Interviewer: The target is a plasmid stabilization system protein from Methanospirillum, possibly just one domain of it.

Target sequence: MYTLHYSNHAKRALKNLDHQVGKRIYQILESIKENPRAHIEEMKRPKGAEILYKYRIGEYRVIMSLYDNELVVLVIDIGPRRIIYKKYGGKG

Starting nanobody, numbered sequentially along the chain: QVQLQESGGGLVQAGGSLRLSCKASGIILSRVATTWYRQAPGKERELVALITSDGRTLTVDSVKGRFTISRDNVQNTVYLEMNNLKPEDTAVYYCNADYQRTFEDYWGQGTQVTVSS

Designer: Every structure and outcome here comes from computation, with no binding measured.

Interviewer: The first change is F103R, in the binder's CDR3. What does Phe103 touch?

Designer: It nestles among the target's Tyr6, Lys11, Leu14, Lys15 and Tyr26. The variant comes out far behind in the prediction, with no reliable placement on the target. Arginine probably fits poorly in a greasy pocket bordered by positive charges.

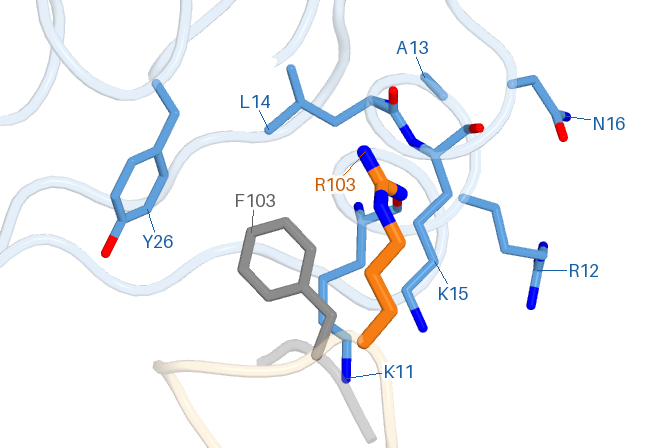
F103R laid onto the earlier pose near target Lys11, Leu14, Lys15 and Tyr26, with the old side chain gray, the new one orange and target residues blue. In every panel, a dashed line is a polar contact in that particular model; the text follows the consensus of the predictions, so the two can differ.

Interviewer: What about A33V in CDR1, where alanine grazes the target's His5?

Designer: That comes out behind, and its binding mode is uncertain. There may be too little room for valine's branch.

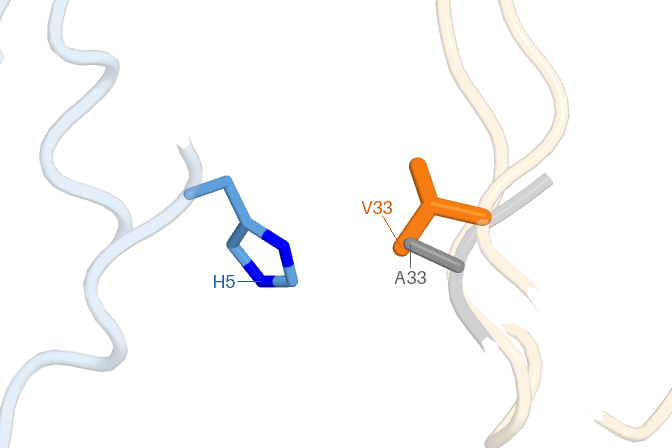
A33V beside target His5.

Interviewer: And T102N, at a CDR3 position with no lasting target contact?

Designer: The prediction is about level. Asparagine makes no lasting contact either, which probably explains the indifference.

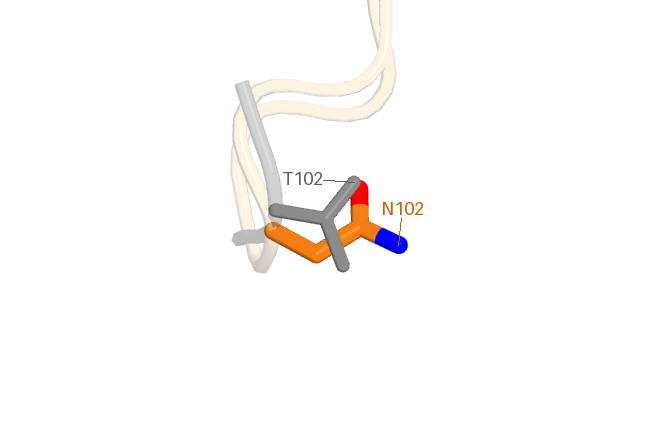
T102N, with no target residue close enough to draw.

Interviewer: In CDR2, Leu58 rests against the target's Tyr67 and Val72. How does L58I fare?

Designer: It comes out far ahead and becomes the current lead. Isoleucine keeps both contacts and adds the target's Glu70. The two side chains are the same size, so branching nearer the backbone likely gives a better fit.

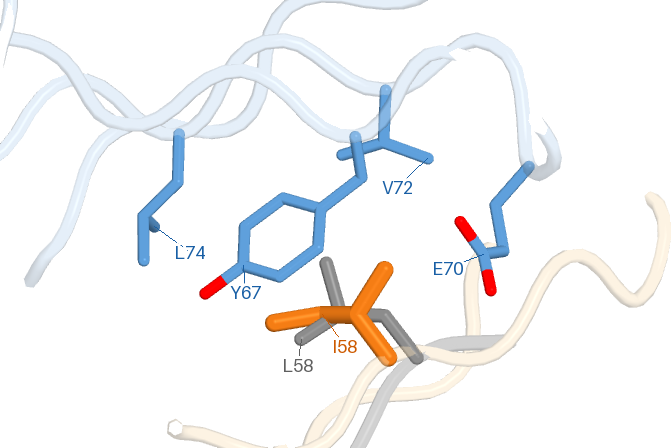
L58I among target Tyr67, Glu70, Val72 and Leu74.

Interviewer: With Ile58 in place, what does F103H do in the pocket around the target's Tyr6 and Leu14?

Designer: The prediction puts it far behind. Histidine only brushes target Lys11, and the binder's Asp105 loses its salt bridge to that lysine. A smaller, more polar ring seems unable to fill the pocket.

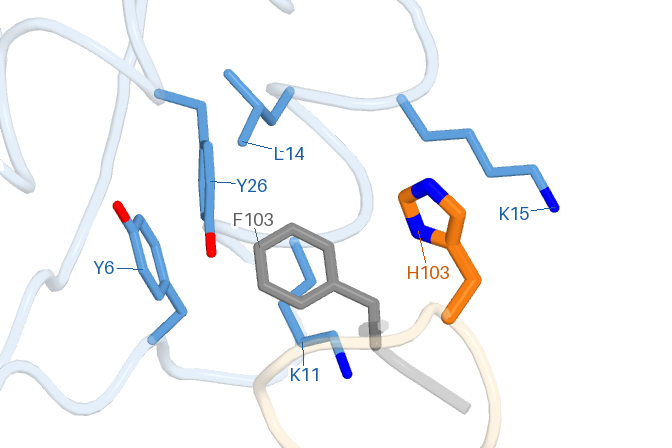
F103H with target Tyr6, Lys11, Leu14, Lys15 and Tyr26.

Interviewer: Next is T52F in CDR2, where threonine only skims the target's Thr3 and Val72.

Designer: This variant comes out ahead, so the current lead now carries Phe52 and Ile58. The ring lies against target Thr3, His5 and Val72, plausibly covering more of that strand surface. Elsewhere, binder Glu44 gains a salt bridge to target Lys87, and binder Gln100 settles against target Tyr6. The binder's Arg56 gives up target Val72 and a hydrogen bond to Met1's backbone, but forms one to Glu70's backbone.

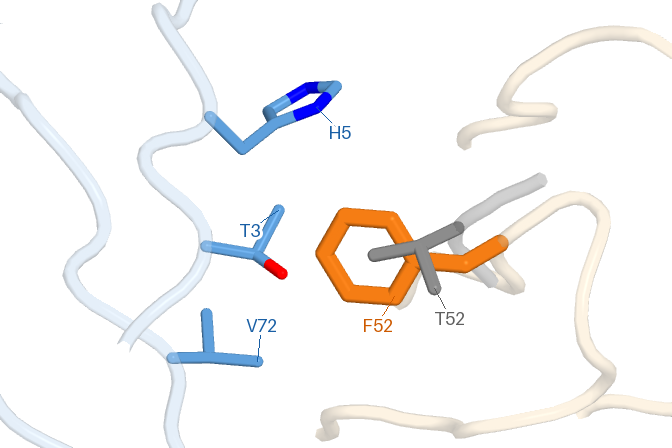
T52F with target Thr3, His5 and Val72.

Interviewer: What happens with D105G, given that CDR3 aspartate's salt bridge to target Lys11?

Designer: It falls far behind the current lead. Glycine makes no stable contact, binder Gln100 loses its hold on target Tyr6, and the Glu44 bridge disappears. Removing the charge while adding flexibility may unsettle the whole loop.

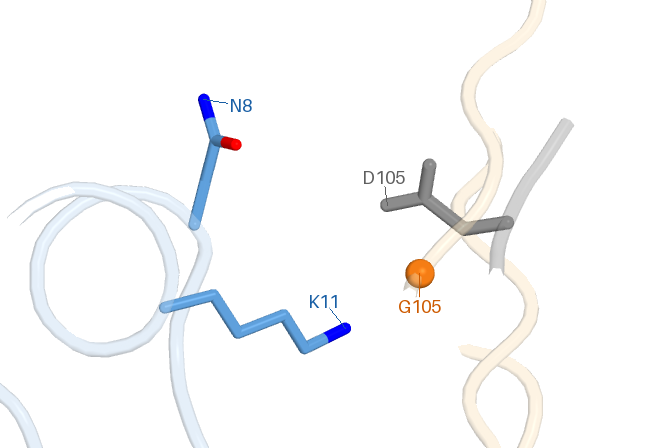
D105G near target Asn8 and Lys11.

Interviewer: Thr59 in CDR2 sits just within reach of the target's Tyr67. How about T59I?

Designer: It finishes roughly even. Isoleucine makes the same faint contact, so its extra hydrophobic surface probably goes unused.

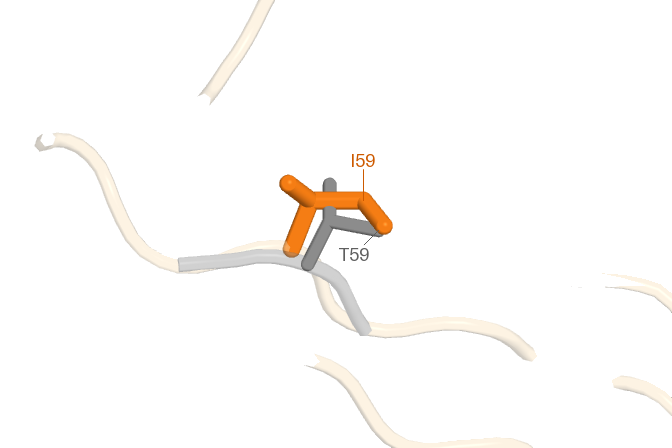
T59I, with no target residue near enough to show.

Interviewer: Then I58F, replacing the isoleucine that meets target Tyr67, Glu70 and Val72?

Designer: That lands far behind in the prediction. Phenylalanine keeps Tyr67 and reaches target Leu74, but loses Glu70 and Val72, and the binder's Glu44 bridge breaks. The flat ring appears to be the wrong shape for this spot.

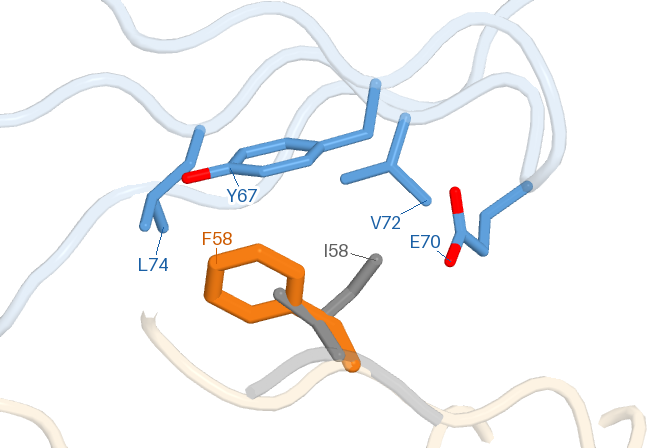
I58F among target Tyr67, Glu70, Val72 and Leu74.

Interviewer: Now F103R is applied to the current lead, whose Phe103 still sits among target Tyr6, Lys11, Leu14, Lys15 and Tyr26.

Designer: Again it comes out far behind. The binder shifts position, and arginine forms a salt bridge with target Asp68 while lying close to the like-charged Arg37. Binder Gln100 loses target His5 and Tyr6. This suggests that Phe103 anchors the pose, and that a new salt bridge cannot make up for it.

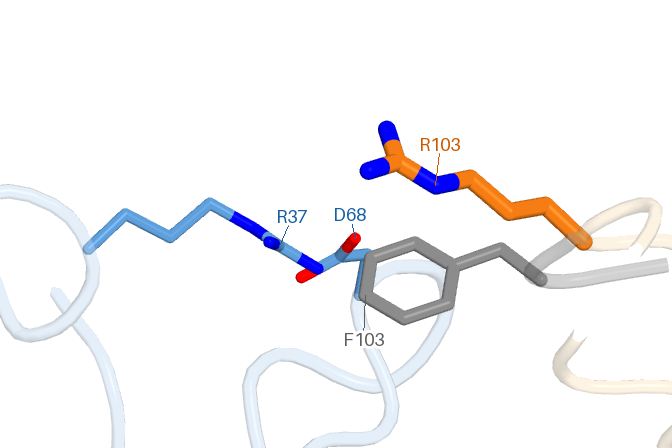
F103R near target Arg37 and Asp68, with the old binder laid onto the new pose.

Interviewer: Phe52 covers the target's Thr3, His5 and Val72. What does F52L give?

Designer: A near tie, so Phe52 stays. Leucine keeps only Thr3, and binder Gln100 no longer leans on target Tyr6. The contacts don't explain the level result, though hydrophobic bulk may matter more here than a ring.

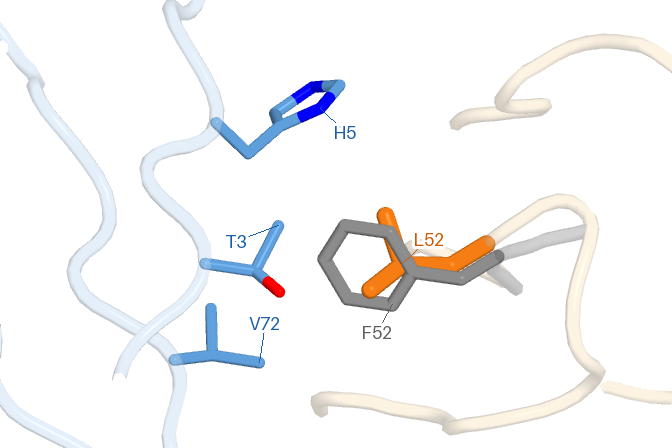
F52L with target Thr3, His5 and Val72.

Interviewer: And F52G, taking away the side chain that covers those residues?

Designer: Far behind is where the prediction places it. Glycine has only a glancing contact with target His5. Binder Arg56 returns to target Met1 and Val72 and leaves Glu70's backbone, Ile58 picks up target Leu74, and the Glu44 bridge goes. With threonine also trailing and leucine level, this position seems to need a sizeable nonpolar side chain.

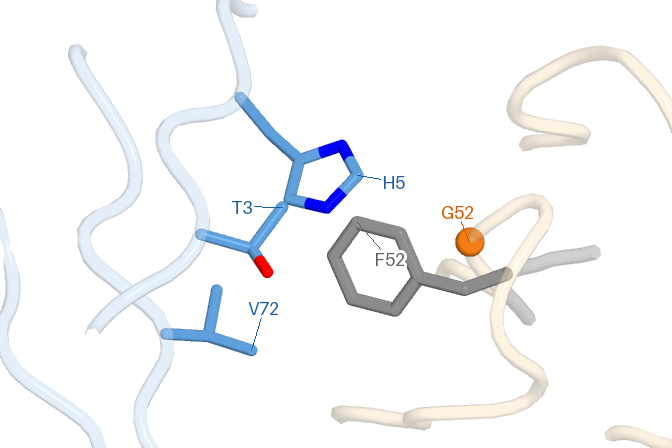
F52G beside target Thr3, His5 and Val72.

Interviewer: Arg56 in CDR2 hydrogen-bonds to the target's Thr3 and to the backbone of Glu70 and Leu71. What about R56L?

Designer: The variant comes out far behind, and no convincing complex emerges. Leucine's side chain cannot form hydrogen bonds, which is the likely cause.

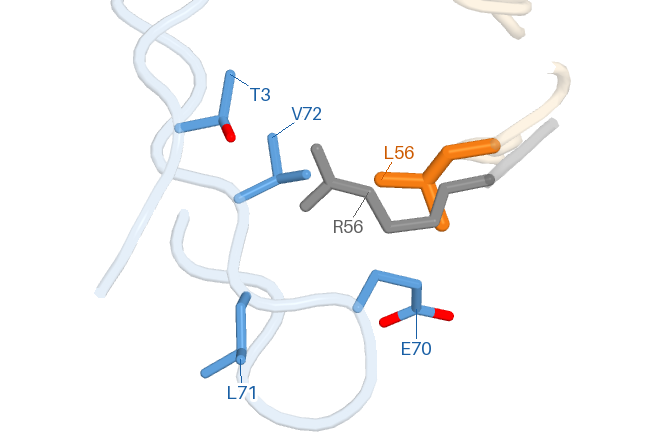
R56L with target Thr3, Glu70, Leu71 and Val72.

Interviewer: How does R56H do in place of those same arginine bonds?

Designer: It too trails by a wide margin. Histidine merely grazes target Glu70 and Val72. The binder's Asp61 is no longer near the like-charged target Glu50, but any relief is evidently too small. Arginine's reach and its several hydrogen-bond donors probably both matter.

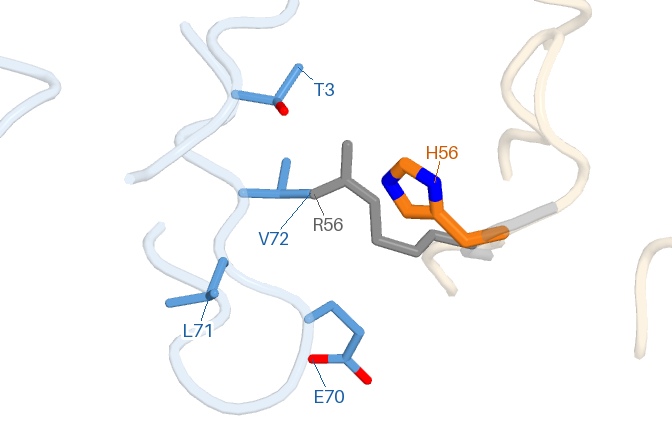
R56H near target Thr3, Glu70, Leu71 and Val72.

Interviewer: What does I58M do at the spot touching target Tyr67, Glu70 and Val72?

Designer: It comes out far behind the current lead. Methionine holds Tyr67 and Val72 but misses Glu70, and the binder's Glu44 bridge is lost. Leucine, phenylalanine and methionine all lack that Glu70 contact and all trail isoleucine, so exact shape seems to count beyond hydrophobicity.

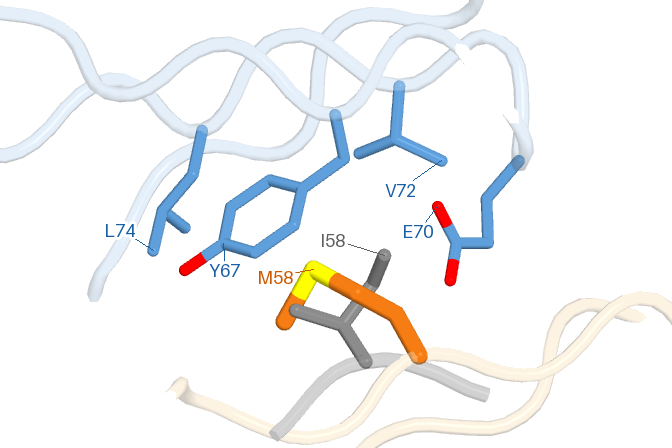
I58M among target Tyr67, Glu70, Val72 and Leu74.

Interviewer: And T59Q, where threonine lightly brushes target Tyr67?

Designer: The prediction hardly moves. Glutamine's contact is just as faint, so this position apparently contributes little, whether polar or nonpolar.

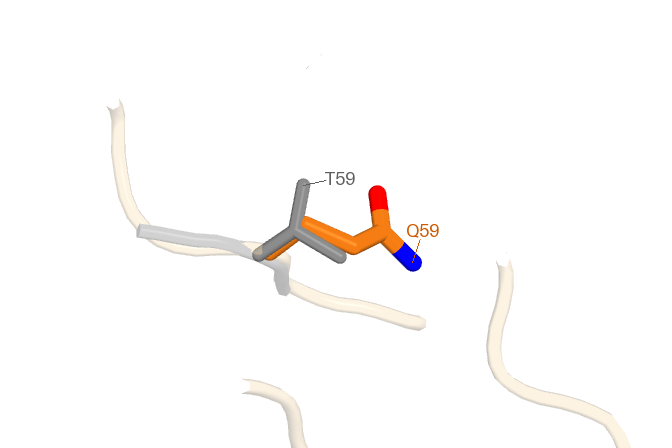
T59Q, with no target residue within drawing range.

Interviewer: Which design is best overall?

Designer: The one carrying L58I and T52F, which comes out far ahead of the start, with a confidently predicted interface.

Final sequence: QVQLQESGGGLVQAGGSLRLSCKASGIILSRVATTWYRQAPGKERELVALIFSDGRTITVDSVKGRFTISRDNVQNTVYLEMNNLKPEDTAVYYCNADYQRTFEDYWGQGTQVTVSS

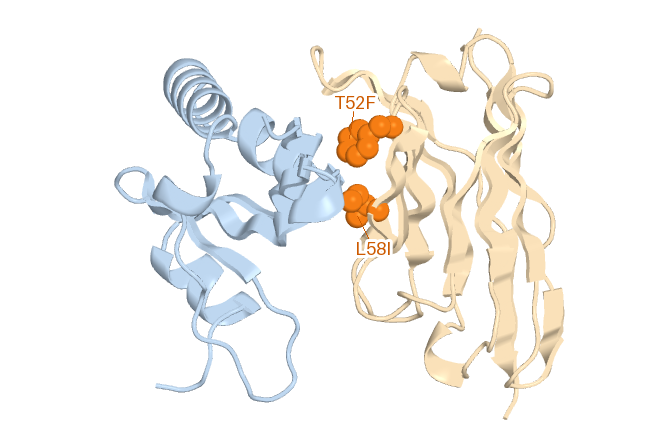
The final complex, with the target pale blue, the binder pale orange and the side chains changed by L58I and T52F as orange spheres.

Interviewer: So what does this target want from a binder?

Designer: In CDR3, the predictions favor Phe103 in the pocket formed by target Tyr6, Lys11, Leu14, Lys15 and Tyr26, with acidic Asp105 pairing with Lys11. In CDR2, they favor isoleucine at 58 against target Tyr67, Glu70 and Val72, phenylalanine or leucine at 52 over Thr3, and Arg56 reaching the target backbone.

Other modelled contacts go untested by any change. They include binder Asp98 with target Lys11, Gln100 with His5 and Tyr6, and framework Tyr37 and Trp107 with Asn8.

Binder positions 59 and 102 look tolerant of the changes tried. The predictions argue against arginine or histidine at 103, glycine at 52 or 105, leucine or histidine at 56, valine at 33, and swapping Ile58 for leucine, methionine or phenylalanine.